The target was a bacterial NUDIX hydrolase with this sequence: MQAVEETMPIHRVRAILLTDEGKVLFIKRVKPHKQDPYWVAPGGGVEDYDKSLHDALARELAEELGAEYEILFDAFTLEHHKGGKDLIEHFFVCRLHDYDISLRTGPEFDDPSRGEFVPDAVDLTEDAIESINIKTEELRDWLIANLHMLRMLQQMR

The starting design was a 67-residue minibinder: REPPEKLSPEEVEEIARRVLAVRGDNPPAIERQIRVLESMVERAGGNPVIEENFSAILEEVRRIVAQ

The two are predicted to dock like this:
């Protein structure tokens, strides 16, 4: 007797992209249904063919931003349950060197029903972070808690 | 472009408490935050002022947690 119980968690990778101008680069999402915009850390789902979480992140950032970046360290992991599935999101602090959206390759960028995916560099300050709708609340809270240290890391070259 | 400044002991304590307040009384989350701070200290190598600031914050976090 065979039971179908594919309850494996879904893994996602996300980048906290620190710029050299004291900002964090998000993707601002503007949906066609006139919802308020929201901001997400660039990234996406880990695929079976990714060789590691770092490879998945490189693939996602190339697809979304054509980014040149360096991973600095692991920030946190968010584990939560939604829609009958366990989700594990891995956040990495990265130093962003450059990006070029003309290099985007994902099919969602050509589909008007998916809305807009706008790179938006936001000041790494409590006021700026609190002024936008960051998905998720855990990411927003983590950024605020660590913002002084992240700002000091941005002062390094 | 402004050079980093050494944090006062009062500033160190304030930052350490803010970092811990987000974690509440969740021991696994506090342990993860300590590992983040350890990583930040390691990455601050090459900038003595920033490394000293991060080390002071980490030490203060450890002190508060041990109470």
């Amino acid at each position: 007797m065979q039971a179908v119980e594919e309850t494996m968690p879904i893994h996602r990778v996300r980048a906290i992209l620190l710029t050299d101008e004291g900002k964090v680069l998000f993707i601002k999402r503007v949906k066609p249904h006139k919802q308020d915009p929201y901001w997400v850390a660039p990234g996406g789902g880990v695929e079976d063919y990714d060789k590691s979480l770092h490879d998945a992140l490189a693939r996602e950032l190339a697809e979304e931003l054509g980014a040149e970046y360096e991973i600095l360290f692991d920030a946190f992991t968010l584990e939560h349950h939604k829609g009958g599935k366990d989700l594990i999101e891995h956040f990495f602090v990265c130093r962003l060197h450059d990006y070029d959206i003309s290099l985007r390759t994902g099919p969602e960028f050509d589909d008007p029903s998916r809305g807009e995916f706008v790179p938006d560099a936001v000041d790494l300050t409590e006021d700026a972070i609190e002024s936008i709708n960051i998905k998720t609340e855990e990411l927003r809270d983590w950024l605020i808690a660590n913002l002084h240290m992240l700002r000091m890391l941005q002062q390094m070259r | 472009r402004e050079p980093p400044e050494k944090l006062s002991p009062e500033e160190v304590e304030e930052i350490a408490r803010r970092v811990l307040a987000v974690r509440g009384d969740n021991p696994p989350a506090i342990e993860r935050q300590i590992r983040v701070l350890e990583s930040m200290v390691e990455r601050a190598g090459g900038n003595p002022v920033i490394e000293e600031n991060f080390s002071a914050i980490l030490e203060e976090v450890r002190r508060i947690v041990a109470q």

The site joined a helical stretch of the target, roughly D141 to Q155, with a neighboring strand, L72 to F76. Target residues F73, M149, M152 and L153 offered a hydrophobic surface, and M156 and R157 followed in a loop at the end of the chain. The binder's first helix lay against target A145 and H148, its second spanned the strand and the helical stretch, and its third rested on target M149, M152 and L153. Every target residue named here is numbered 70 or above, and lower numbers belong to the binder.

All structures and binding outcomes here came from computation, not experiment. Each candidate carried a single change and was compared with the incumbent, the best design up to that point.

The first candidate carried Q33M in the second helix, where the glutamine had made a hydrogen bond to target N146. Predicted binding was far weaker, and the starting design stayed. The methionine packed against target M149 but could not replace the hydrogen bond. Contacts also rearranged elsewhere, and binder R18 lost its salt bridge to target E126. A polar anchor at position 33 may have helped hold the binder in register.

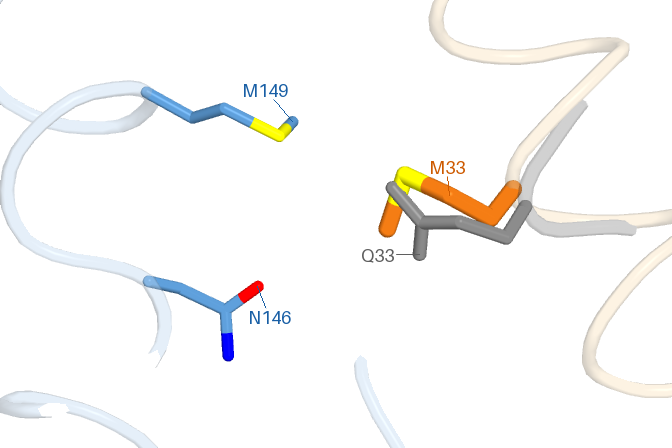
Q33M near target N146 and M149, with the old binder laid onto the new pose, the old side chain in gray, the new one in orange and target residues in blue. Each close-up shows one of several predicted models, with close polar atoms joined by dashes; the description keeps to bonds found in a majority of the models.

Q33R replaced the same glutamine, the partner of target N146, with arginine. This candidate ranked about level with the incumbent and was not adopted. The arginine lay against target F73 and hydrogen-bonded to the backbone of D74, while the first helix lost packing on target D141 and A145. A long polar side chain could apparently find another partner, with gains and losses roughly cancelling.

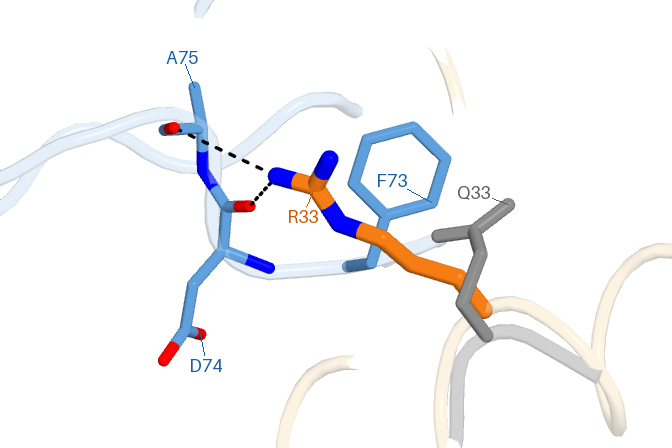
Q33R beside target F73, D74 and A75, with the old binder laid onto the new pose.

Near the binder's N terminus, E2Y changed a loop glutamate that had only grazed target Q155. The candidate came out far behind in the prediction. The tyrosine made no more contact than the glutamate had, and binder M40 gained packing on target L153. These contacts did not explain the drop.

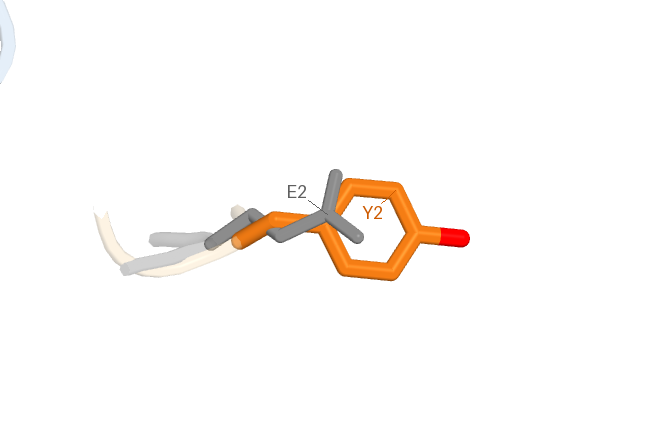
E2Y, with no target residue close enough to be drawn.

F54N altered the third helix, where the phenylalanine had nestled against target M149, M152 and L153. Predicted binding was greatly reduced, and the variant could not be placed on the target with confidence. Asparagine is small and polar, so it probably could not cover the hydrophobic patch that the aromatic ring had buried.

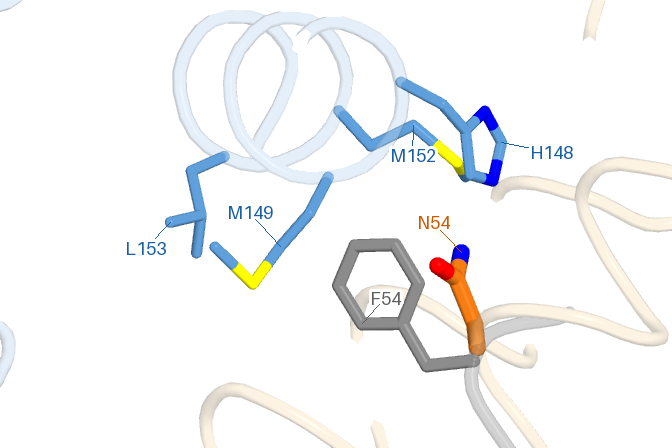
F54N with target H148, M149, M152 and L153.

E2F put phenylalanine in place of the glutamate at the fringe of target Q155. It ranked far lower than the incumbent. The ring scarcely reached Q155, and binder N47 lost its packing on target M156. Both aromatic residues at position 2 removed a charge without finding a surface to bury against, although the contacts gave little reason for so large a penalty.

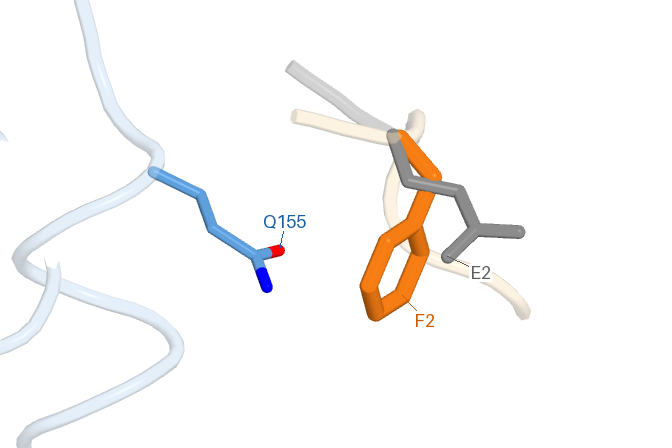
E2F near target Q155.

In the second helix, M40N replaced a methionine that had touched both target F73 on the strand and M149 on the helical stretch. Predicted binding was much weaker, and no reliable pose emerged. The methionine had bridged the two parts of the site, and a short amide likely lacked both the reach and the hydrophobic character to do so.

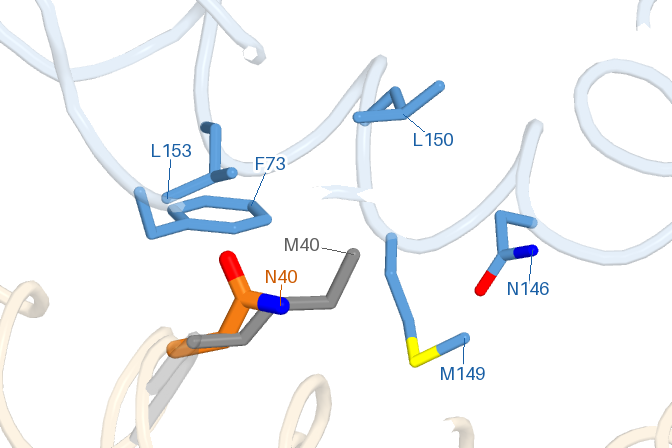
M40N laid onto the earlier design's pose, among target F73, N146, M149, L150 and L153.

N47Y changed the loop between the second and third helices, where the asparagine had rested on target M156. Predicted binding was improved, and this candidate became the incumbent. The tyrosine kept the M156 contact and added a hydrogen bond to the backbone of target R157, while binder M40 gained packing on target L153. Tyrosine plausibly suited this spot because it offers a broad ring for a methionine to lie against as well as a polar group.

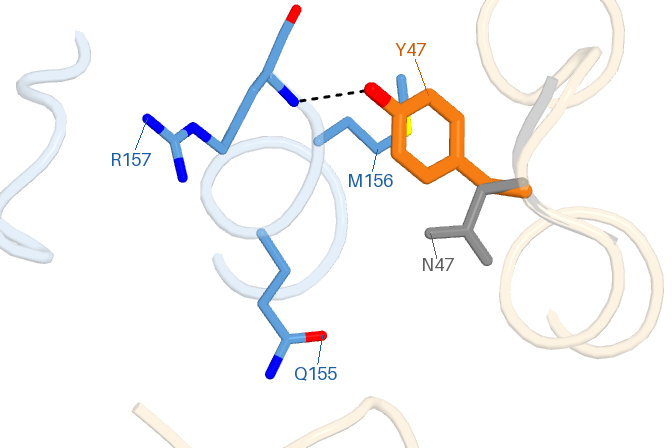
N47Y beside target Q155, M156 and R157.

With Y47 carried forward, Q33S shortened the side chain that hydrogen-bonded to target N146. The candidate fell far behind in the prediction. Serine held no consistent contact with the target, and binder S39 came away from target F73, though binder I50 picked up target Q155. Read alongside methionine and arginine, this suggested that position 33 needed length and hydrogen-bonding ability together.

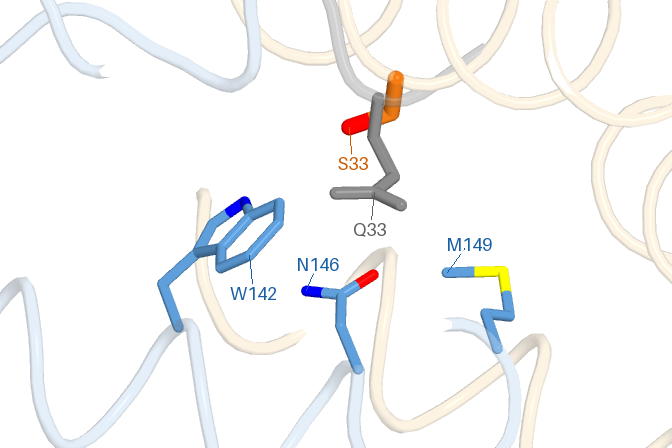
Q33S with target W142, N146 and M149.

R32K exchanged one positive residue for another in the second helix. In the incumbent, the arginine had packed against target F76 and hydrogen-bonded to T77. Predicted binding was essentially unchanged, so R32 stayed. The lysine lay against target D74 and F76 without the hydrogen bond, and binder V19 gained contact with target N146. The bond to T77 thus seemed dispensable, or was offset by the new packing.

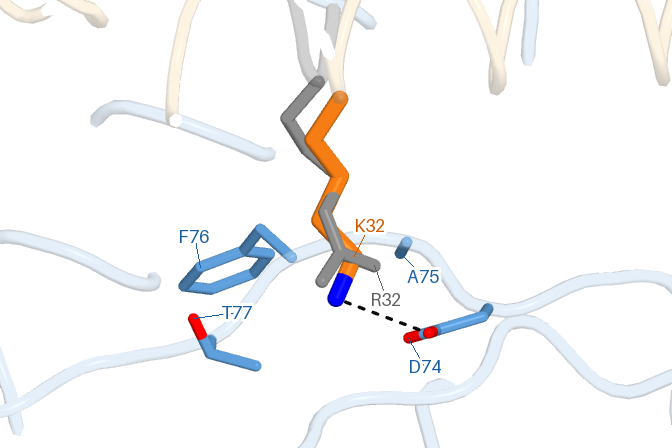
R32K along target D74, A75, F76 and T77.

In the first helix, I15L replaced an isoleucine that had leaned on target H148. The candidate ranked higher and took over as the incumbent, now carrying L15 and Y47. The leucine retained H148 and also reached target M149. The two side chains are the same size, but leucine branches farther from the backbone, which may have let it extend onto the hydrophobic patch. It also tends to sit more comfortably in a helix.

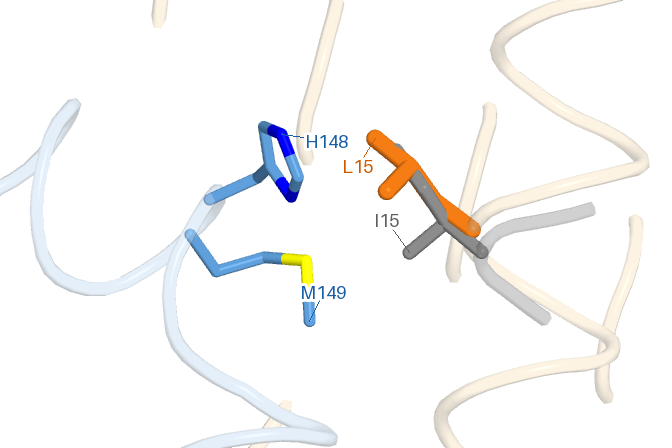
I15L against target H148 and M149.

Y47Q replaced the loop tyrosine, which had contacted target M156 and the backbone of R157. Predicted binding was sharply reduced. The glutamine hydrogen-bonded to the backbones of target Q155 and R157 and packed against R157, but it left M156. Binder V22, R32 and V36 also lost contacts. Backbone hydrogen bonds apparently could not stand in for a ring lying on the methionine.

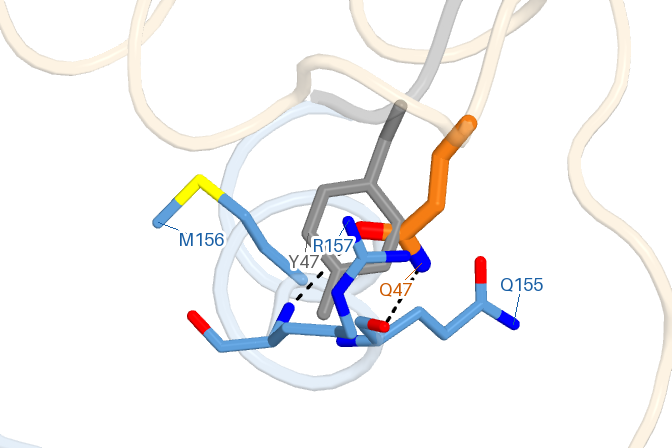
Y47Q beside target Q155, M156 and R157.

M40L placed a branched hydrophobic residue where the methionine had been touching target F73, M149 and L153. This candidate ranked much lower. The leucine kept F73 and L153 but missed M149, and the binder shifted. Its residues E2, L7 and E11 gained contacts, while L15, V22 and R32 lost some. Together with M40N, this implied that the position depended on methionine's long, flexible shape as well as its hydrophobicity.

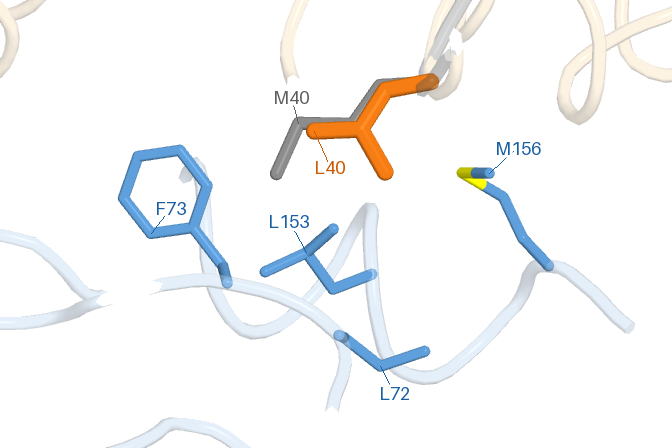
M40L among target L72, F73, L153 and M156, with the old binder laid onto the new pose.

Y47I substituted isoleucine for the tyrosine that lay on target M156 and bonded to the R157 backbone. The prediction put it far behind the incumbent. Isoleucine only brushed target Q155 and M156, and the hydrogen bond was gone. A compact hydrophobic side chain probably could not span the gap from this loop to the target.

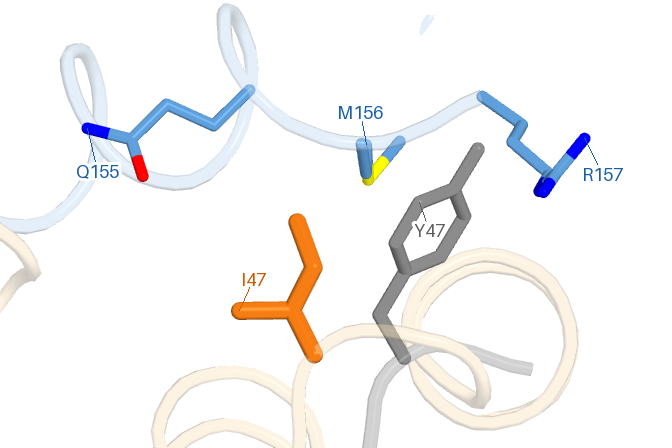
Y47I near target Q155, M156 and R157.

P4Y changed a proline in the N-terminal loop that had made only glancing contact with target Q155. Predicted binding was far weaker. The tyrosine remained just as marginal, so the contacts offered no explanation. A bulky ring may have been poorly accommodated in this loop.

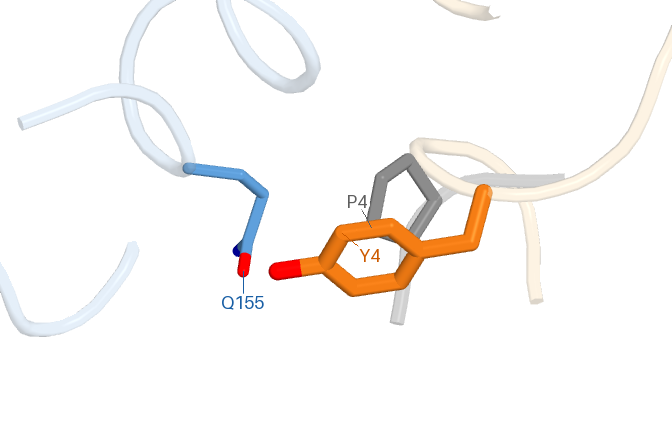
P4Y near target Q155.

V19L enlarged a first-helix valine that had sat just within reach of target A145, N146 and M149. The candidate ranked lower and was set aside. The leucine packed against those same residues, and binder I50 gained target Q155, but binder L15 lost its contact with target M149. The added bulk may have crowded L15, a turn away on the helix, so that closer packing at one position cost the fit of another.

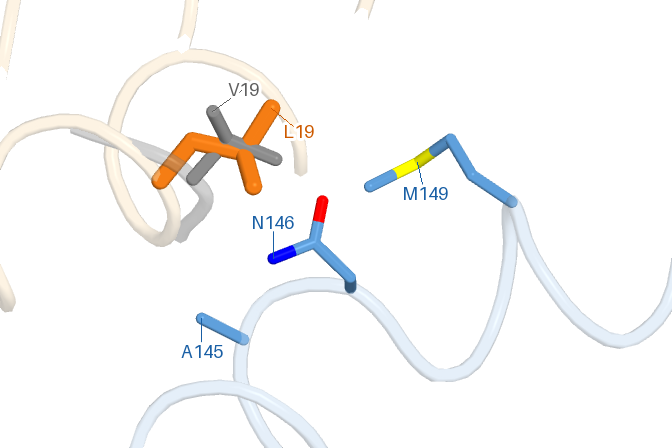
V19L facing target A145, N146 and M149.

R18F replaced the first-helix arginine that had formed a salt bridge with target E126 and rested on A145. Predicted binding was reduced by a large margin. The phenylalanine packed against target I144 instead. Binder L37 gained contact with target M149 as L15 lost it, and binder R43 lost its hydrogen bond to the backbone of target I71. The missing charge pair was a likely cause, since an aromatic ring cannot balance a glutamate's charge.

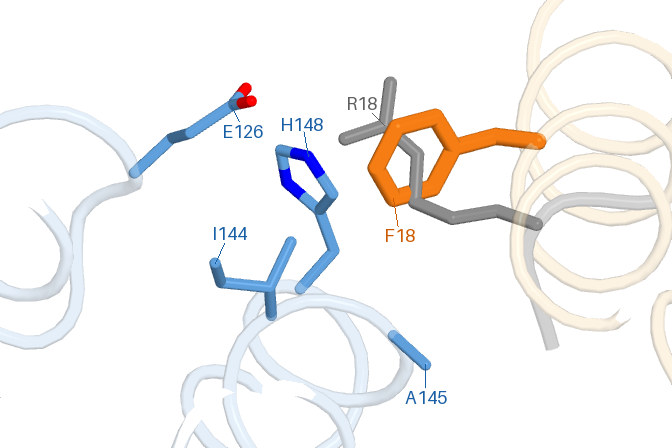
R18F with target E126, I144, A145 and H148.

V36L lengthened a second-helix valine that, in the incumbent, had fitted against target A75 and W142. It came out far behind in the prediction. The leucine met target F73 instead, and the pose moved. Despite some new contacts elsewhere, binder L15 lost target H148 and M149, and binder V22 lost target A145. The space beside the strand seemed too tight to take leucine without displacing the binder.

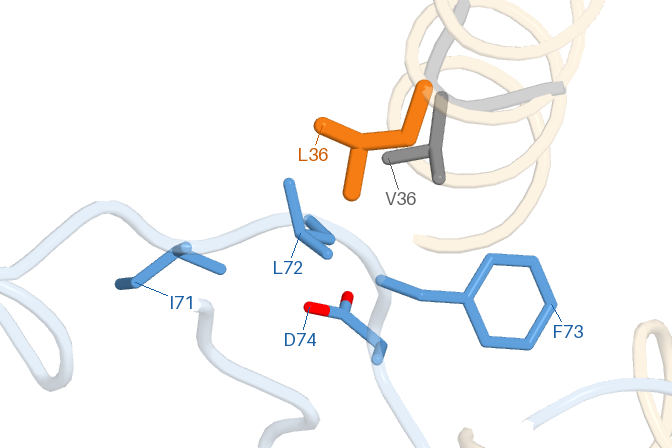
V36L along target I71, L72, F73 and D74, with the old binder laid onto the new pose.

R43L changed a second-helix arginine that had made a salt bridge with target E70, hydrogen-bonded to the backbones of I71 and L72, and packed against L72. Predicted binding was stronger, and L43 joined L15 and Y47 in the incumbent. The leucine gave up the polar contacts and settled on target L72 and F73. Binder V19 gained target N146, while R18 lost its packing on target A145. Exposed polar contacts compete with water, so covering the strand's hydrophobic side chains may have been worth more here.

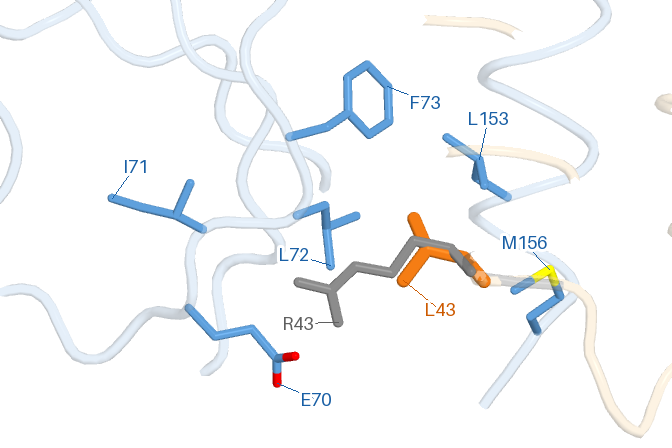
R43L with target E70, I71, L72, F73, L153 and M156.

P4V put valine in place of the proline that skimmed target Q155. The ranking hardly moved, and the incumbent was retained. The valine packed against target M152 and Q155, while binder V19 gained target A145 and V36 gained target W142. A small side chain appeared tolerable where tyrosine had not been, but the added contacts brought no clear predicted benefit.

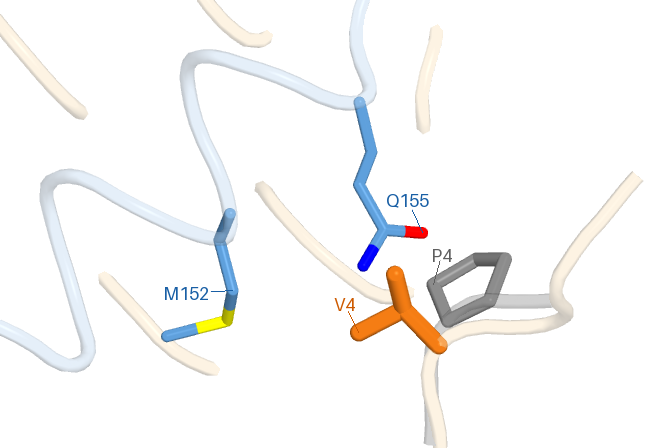
P4V beside target M152 and Q155.

The best design overall combined I15L, R43L and N47Y, ranked far higher than the start and had a confidently predicted interface. Its sequence was: REPPEKLSPEEVEELARRVLAVRGDNPPAIERQIRVLESMVELAGGYPVIEENFSAILEEVRRIVAQ

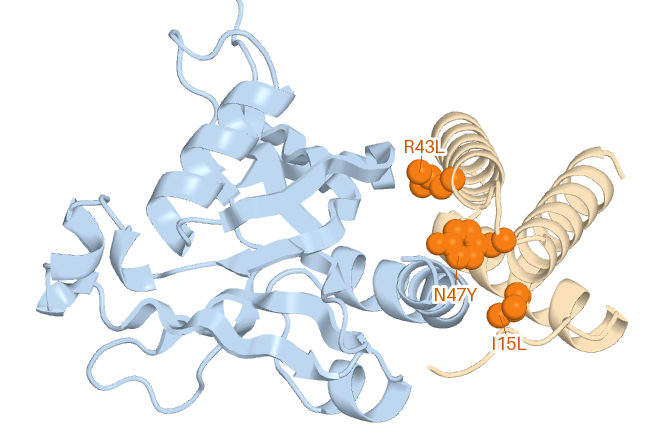
The final complex, with the target in pale blue, the binder in pale orange and the side chains that differ from the start as orange spheres.

The predictions favored a binder that covered the target's hydrophobic surface from L72 and F73 across to M149, M152 and L153. At the center, that meant a long, flexible methionine at binder position 40 and a large hydrophobic residue, phenylalanine, at 54, with I50 and I57 packing alongside. Around the center, they favored leucine at 15 against target H148 and M149, leucine at 43 against the strand, and tyrosine at 47 against target M156 and the R157 backbone.

Polar residues were favored at particular places: arginine at binder position 18, paired with target E126, and a long hydrogen-bonding side chain at 33, either glutamine or arginine. Position 32 accepted arginine or lysine. The predictions argued against small polar residues at 40 and 54, leucine at 40, enlarging the valines at 19 and 36 to leucine, giving up the ring at 47, and placing aromatic residues at 2 or 4, where they found almost nothing to touch.